# Reviewing a nanobody against a Fagaceae RNase H type-1 domain protein

The starting design was a 115-residue nanobody, seated on an RNase H type-1 domain-containing protein from the beech family (possibly just one domain of it). All structures and binding outcomes here were predicted, and none was measured.

Target: MKQDIIYPPVKWTPPPKPVYKANFDAALFEHVGLAGLGVVLRDSGGNVIAALSEKIKLPQTVELAEALAARRAVIFAAELSIFKVMVEGDCLRVIQALNGQGSCLTMFGHVVEETRRLGSCLELCSFHHVKREGNKLAHSLARRAVLSANVDVWVEELPEDLDAVFQGDFAM

Starting design: EVQLVESGGGLVQAGESLRLSCAASGSISKYLMAGWYRQPPGKQREGVAAILKRGRTTYAESVKGRFAISKANAKNTVYLQMNSLRPEDTAVYYCKVLGIGEIYWGQGTQVTVSS

In silico complex, binder last:
């Protein structure tokens, strides 16, 4: 008989070789009329390939902000010539729309359709929902974006203030 | 602004090798990535290989194991070694360099692989 087991909180999981994983999130700063986009790309070992924090004008809805972050994730992978990517975010409605077929008639539908088109140019581009607990690094990058002039990009590194968040994806 | 000039293309037989070079007019060590794309006849431009700032490489599945990308930062040059060439590798090959908010492309070099 197994003892009572307290399962650890859900955490980020690496993609299978040879796929990369792009986590995305958006943060709203309504009081200053801005939003932040966060994207991080990691390999099958959990190593950071690149990360991005981008400040944008406040979108009309949280779903539109999340859709813009998803689009930025696909664009970022393509810019870095990463041809096989799992794109992962914690906004279920956006992920469901990205995985749908045909026209998307929501306020964020044009962004979803563009994102699908951009992803179709890659060898593999799939969209997955994850709980916030598995999206902490992308969230931190999105929140950090308010500090950016426009966009900050890191290659094979992270800003120092996010090291603890990154290590948290491995720790139990 | 960085100018990129490709060289090393040409006509070869299937199974042979070519080495492409991309000479940059400025330092490539500061850019996020350098890479190679190709445009086959009548098709859209597609990614071939990339090398990131610190040396990590990625490859399209169709070329993995046959092509190798490298760079020499001291020479501001990116290379693509193409082995075991096939007729489907026939394309114009373009060099790309990515900076923050910047994309630079070369003019292209033709590679033709006959059976």
């Amino acid at each position: 008989m197994k003892q009572d087991i307290i399962y650890p909180p859900v955490k980020w999981t690496p993609p299978p070789k040879p796929v990369y994983k792009a986590n995305f999130d958006a943060a709203l700063f309504e009081h200053v009329g801005l939003a932040g986009l966060g994207v991080v790309l990691r390999d099958s070992g959990g190593n950071v390939i690149a990360a991005l924090s981008e400040k944008i004008k406040l979108p009309q809805t949280v779903e539109l902000a999340e859709a813009l972050a998803a689009r930025r994730a696909v664009i970022f992978a393509a810019e870095l010539s990463i041809f096989k990517v799992m794109v992962e975010g914690d906004c279920l409605r956006v992920i469901q729309a990205l995985n749908g077929q045909g026209s998307c008639l929501t306020m964020f539908g044009h962004v979803v359709e563009e994102t699908r088109r951009l992803g179709s140019c890659l060898e593999l581009c799939s969209f997955h929902h994850v709980k916030r607990e598995g999206n902490k690094l992308a969230h931190s990058l999105a929140r950090r974006a308010v500090l950016s002039a426009n966009v900050d990009v890191w290659v094979e590194e992270l800003p120092e203030d996010l090291d603890a968040v990154f290590q948290g994806d491995f720790a139990m | 602004e960085v100018q990129l000039v490709e060289s090393g293309g040409g006509l070869v037989q299937a199974g042979e090798s070519l080495r492409l070079s991309c000479a940059a007019s400025g330092s490539i060590s500061k850019y996020l990535m350098a890479g190679w794309y190709r445009q086959p006849p009548g098709k859209q431009r597609e990614g071939v290989a990339a090398i990131l700032k610190r040396g990590r490489t990625t490859y399209a599945e169709s070329v993995k194991g046959r092509f190798a990308i490298s760079k020499a930062n001291a020479k501001n040059t990116v290379y693509l070694q193409m082995n075991s060439l096939r007729p489907e590798d026939t394309a114009v090959y373009y060099c790309k360099v990515l900076g923050i908010g910047e994309i630079y492309w070369g003019q292209g070099t033709q590679v033709t692989v006959s059976s």

Numbering runs sequentially along each chain and follows no antibody scheme. The binder's CDR1 lay against target Leu80, Val153 and Val155, and its CDR2 formed salt bridges with Asp43, Glu156 and Glu157. CDR3 met the helix at Glu79 and Leu80, while the framework contributed polar contacts. Each mutant was compared with the reference, the best design up to that point.

## Ala50 to Ile

Ala50, in the binder's CDR2, only grazed target Leu80 and Ser81. My read on this swap was a large predicted loss in affinity. No reliable pose emerged, perhaps because a branched side chain could not fit where a methyl group had.

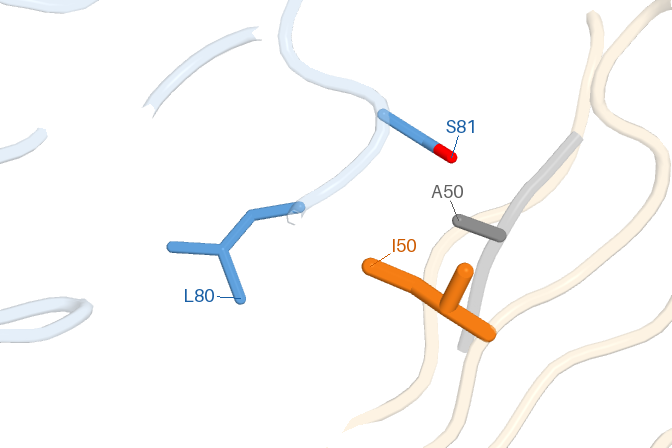
Ala50 to Ile near Leu80 and Ser81, with the old side chain gray, the new one orange and target residues blue. These views use one predicted model apiece and draw its polar contacts as dashes; a bond that most other predictions lack is treated as absent in the text.

## Arg54 to Tyr

Arg54, in CDR2, packed against and hydrogen-bonded to target Glu156 and formed a salt bridge with Glu157. The swap left predicted binding basically where it was, and was not kept. Tyrosine retained only the packing, while binder Leu52 reached target Val155. The salt bridge seemed replaceable.

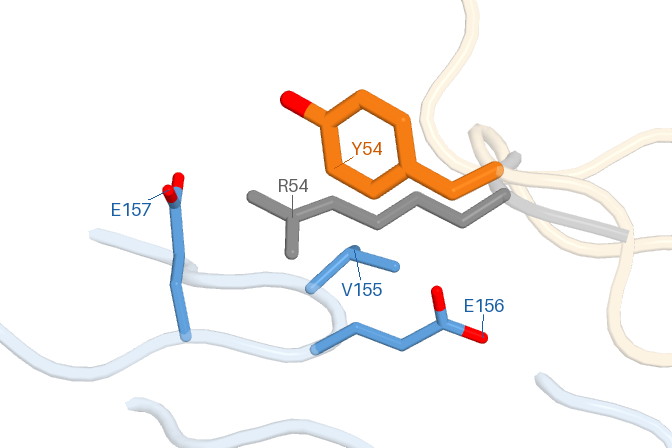
Arg54 to Tyr beside target Val155, Glu156 and Glu157.

## Arg54 to Lys

This swap put a slimmer cation against the same two target glutamates. It was predicted to benefit binding, and became the reference. Lysine kept the packing and salt bridge, and binder Leu52 and Lys53 settled onto target Val155, although Tyr37 lost its bond to target Ala78. Added packing with the charge preserved may explain the gain.

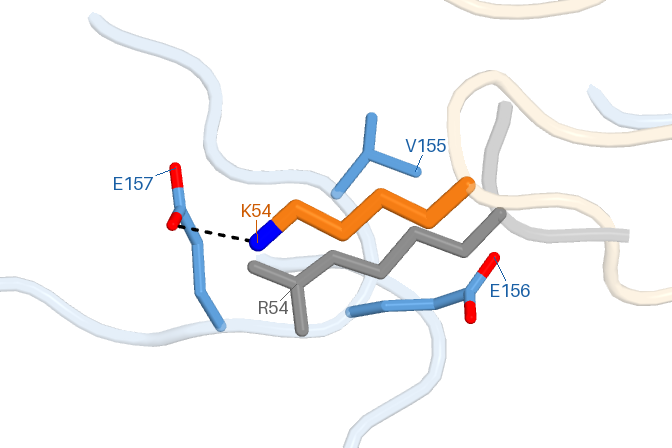
Arg54 to Lys beside target Val155, Glu156 and Glu157.

## Thr58 to Ile

Thr58, in CDR2, hydrogen-bonded to the backbone of target Ser81. With isoleucine, the modelled hold tightened greatly, and the swap was carried forward. Ile58 packed against target Ile82, suggesting that nonpolar contact was worth more here than the hydrogen bond. Binder Glu61 also lost both a backbone bond and a like-charge encounter with target Glu123.

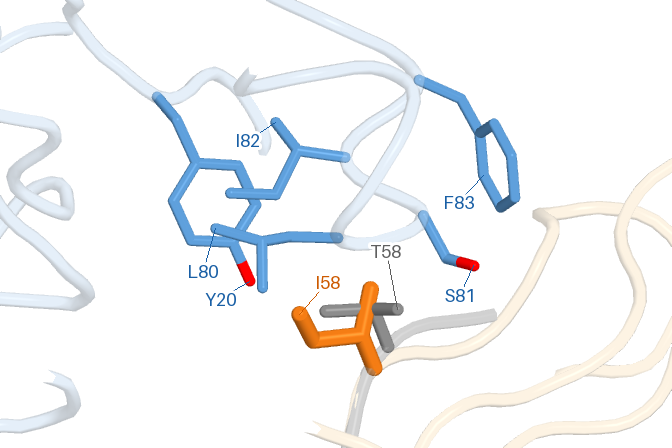
Thr58 to Ile among target Tyr20, Leu80, Ser81, Ile82 and Phe83.

## Lys54 to Arg, Lys96 to Arg and Gly101 to Leu

Lys54 engaged target Glu156 and Glu157. In CDR3, Lys96 bonded to the backbone of target Glu79, and Gly101 had no steady partner. Together, the swaps appeared to impair predicted binding severely. Both arginines kept their partners, Leu101 brushed target Asn150 and Val151, and binder Leu98 left target Leu80. No single swap could be blamed.

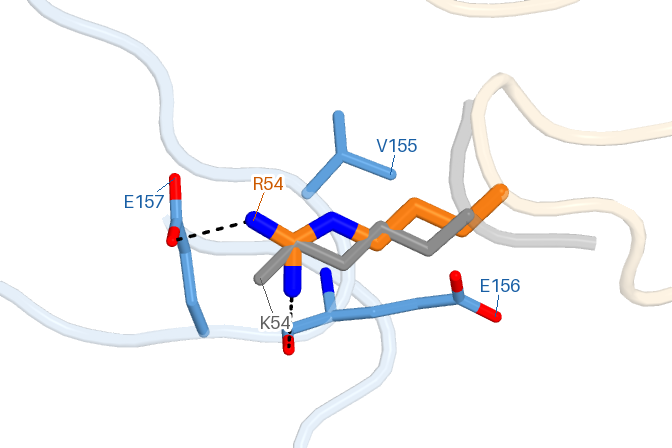
Lys54 to Arg, one of this mutant's swaps, beside target Val155, Glu156 and Glu157.

## Lys96 to Arg

Here only the lysine bonded to target Glu79 was changed. My read was a large drop in predicted affinity. Arginine kept that bond, but binder Leu98 lost target Leu80, and binder Ile100 lost Val153. In these surroundings, the bulkier guanidinium group may have displaced CDR3.

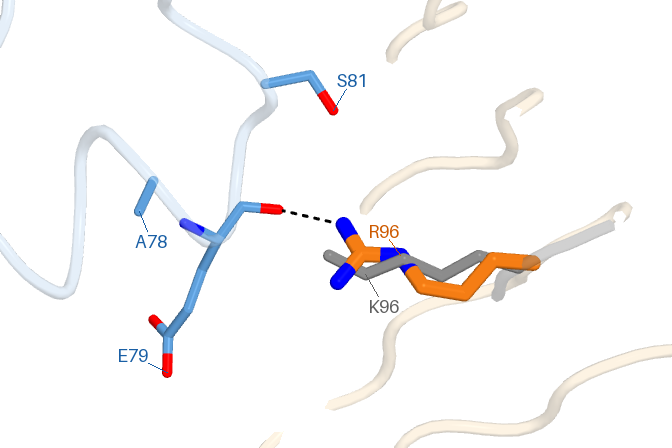
Lys96 to Arg near target Ala78, Glu79 and Ser81.

## Lys54 to Arg, Lys96 to Arg and Ile100 to His

The two lysines faced the target's glutamates, and Ile100, in CDR3, rested on target Val153. The combination pushed computed binding sharply downward. The arginines held their contacts, but His100 scarcely reached Val153, and binder Leu98 lost both Glu79 and Leu80. New hydrogen bonds elsewhere apparently did not compensate.

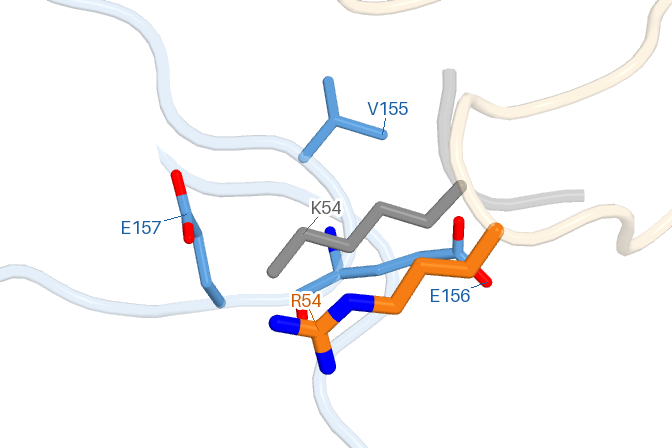
Lys54 to Arg, one of this mutant's swaps, with target Val155, Glu156 and Glu157.

## Ile100 to His

This mutant changed only the isoleucine resting on target Val153. The swap was predicted to be detrimental to binding. Histidine found no lasting contact, although binder Ile103 picked up target Glu79. A polar ring was probably a poor partner for the valine.

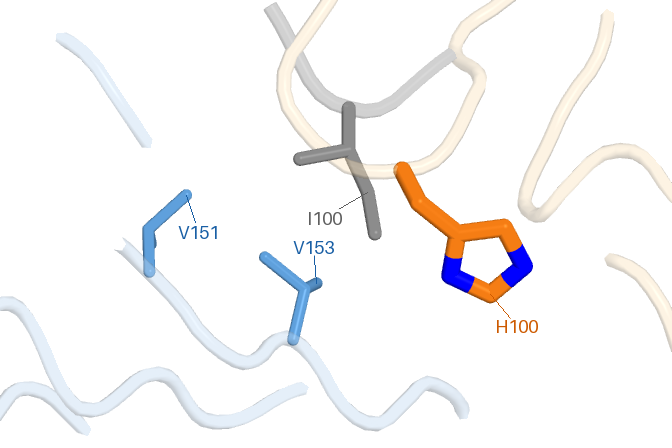
Ile100 to His near target Val151 and Val153.

## Leu32 to Tyr, Leu52 to Ser and Arg56 to Gly

Leu32, in CDR1, covered target Val153 and Val155. In CDR2, Leu52 lay on Val155 and Glu156, while Arg56 contacted Glu156 and formed a salt bridge with Asp43. With these swaps, the predicted hold loosened drastically, and no dependable pose remained. Disturbing two nonpolar contacts and a salt bridge at once was probably too much.

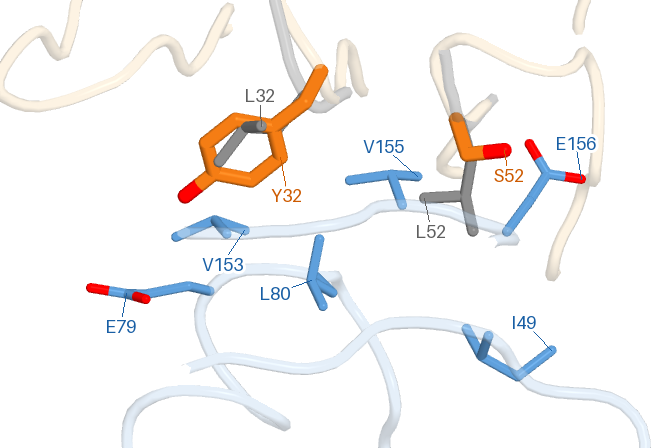
Leu32 to Tyr and Leu52 to Ser, laid onto the reference's pose, with target Ile49, Glu79, Leu80, Val153, Val155 and Glu156.

## Leu32 to Ala

This swap shortened the side chain spanning target Val153 and Val155. It appeared to weaken modelled binding greatly. Alanine only skimmed Val155, and was presumably too short to cover this hydrophobic strand.

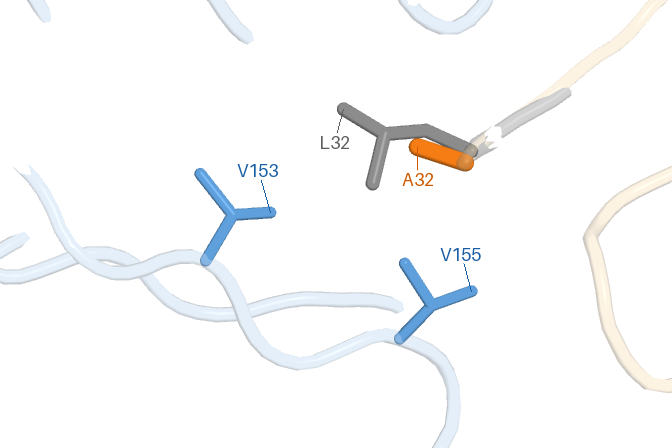
Leu32 to Ala opposite target Val153 and Val155.

## Ile58 to Leu, Lys96 to Thr and Leu98 to Met

Ile58 packed on target Ile82, Lys96 bonded to Glu79, and Leu98, in CDR3, leaned on Glu79 and Leu80. I read this mutant as a large predicted loss in affinity. It gave no trustworthy pose, so there were no contacts to show which swap mattered.

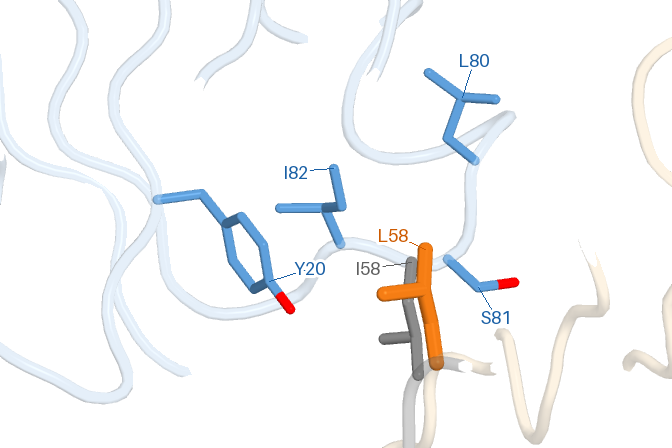
Ile58 to Leu among target Tyr20, Leu80, Ser81 and Ile82.

## Leu52 to Tyr

Leu52 lay against target Val155 and Glu156. The swap moved predicted binding downward. Tyrosine kept both contacts, reached Ile49 and Leu80, and hydrogen-bonded to the Leu80 backbone. These richer contacts did not explain the loss, though the ring may have been crowded.

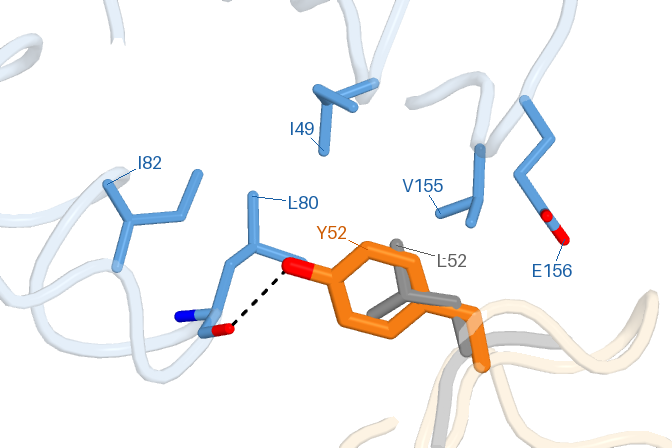
Leu52 to Tyr among target Ile49, Leu80, Ile82, Val155 and Glu156.

## Gly55 to Asn

Gly55, in CDR2, hydrogen-bonded through its backbone to target Glu156. Applied to this binder, the swap was predicted to harm binding. Asn55 lost the bond and hardly met Glu156. The loop may have relied on glycine's backbone freedom.

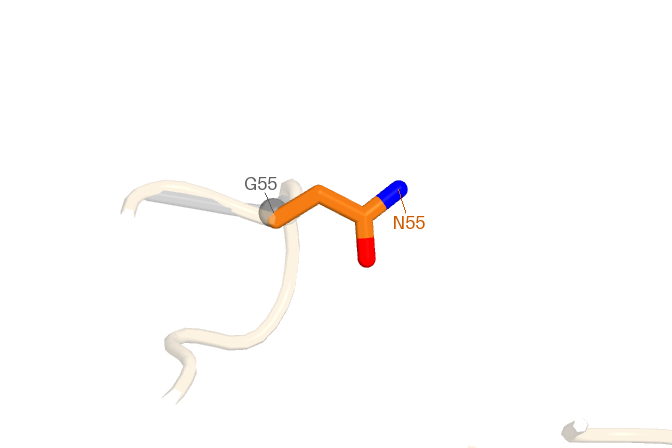
Gly55 to Asn, with no target residue close enough to be drawn.

## Leu32 to Thr

This swap placed a small, polar, branched residue opposite target Val153 and Val155. The computed hold became much looser. Threonine reached only Val155, and binder Leu98 slipped off target Leu80. As with alanine, failing to cover both valines was the likely cost.

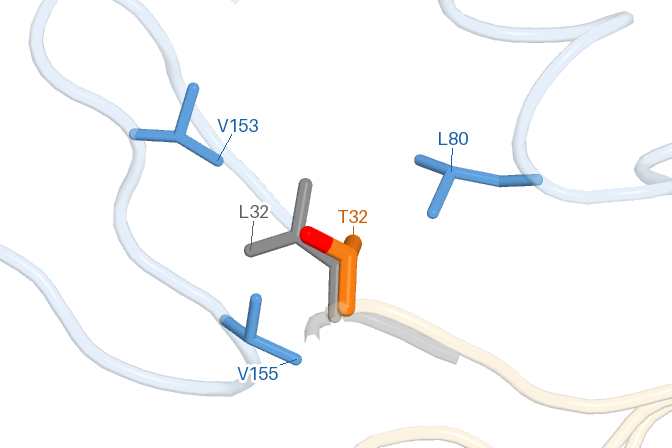
Leu32 to Thr near target Leu80, Val153 and Val155.

## Met33 to Ser, Lys54 to Arg and Lys96 to Arg

Met33, in CDR1, packed on target Leu80, Lys54 engaged Glu156 and Glu157, and Lys96 bonded to Glu79. These swaps appeared to improve predicted binding, and all were kept. Ser33 just brushed Glu79, Arg54 added a bond to the Val155 backbone, and Arg96 retained its bond. Since Arg96 had fared badly whenever Met33 was present, serine may have made room for it, but Ser33 was never tried alone.

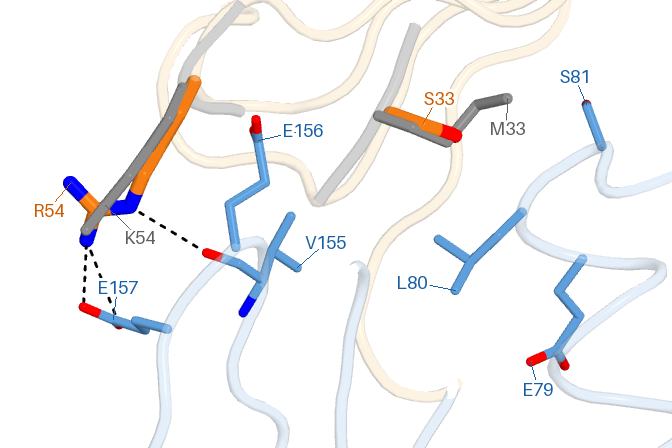
Lys54 to Arg and Met33 to Ser with target Glu79, Leu80, Ser81, Val155, Glu156 and Glu157.

## The resulting design

That mutant was the best overall, with a confidently modelled interface and far better predicted binding than the start. It carried Met33 to Ser, Thr58 to Ile and Lys96 to Arg, with position 54 back at its original arginine.

Final design: EVQLVESGGGLVQAGESLRLSCAASGSISKYLSAGWYRQPPGKQREGVAAILKRGRTIYAESVKGRFAISKANAKNTVYLQMNSLRPEDTAVYYCRVLGIGEIYWGQGTQVTVSS

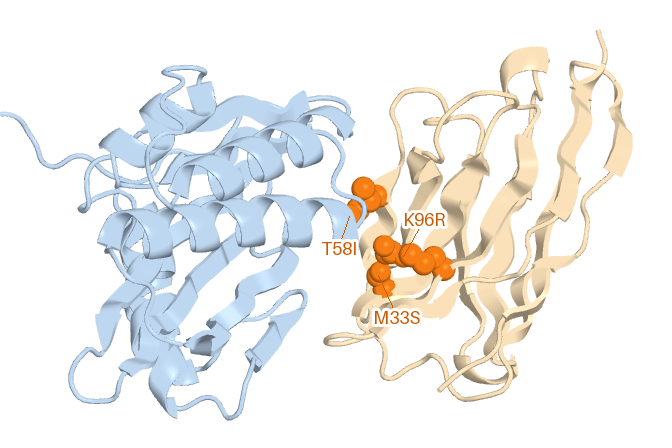
The final complex, with the target pale blue, the binder pale orange and side chains that differ from the start as orange spheres.

## What the target wants from a binder

The predictions favored aliphatic side chains on the target's hydrophobic residues: binder Leu32 across Val153 and Val155, Leu52 on Val155, Ile100 on Val153, and Ile58 on Ile82. The best designs also set Lys or Arg at binder position 54 against target Glu156 and Glu157, though tyrosine matched arginine in the starting design. They kept Arg56 by target Asp43, and a basic residue at 96 bonded to the Glu79 backbone.

The predictions argued against shortening Leu32, putting histidine at 100, or enlarging Ala50, Leu52 or Gly55. Arg96 was favored only in the company of Ser33 and Arg54, so those residues are best carried together.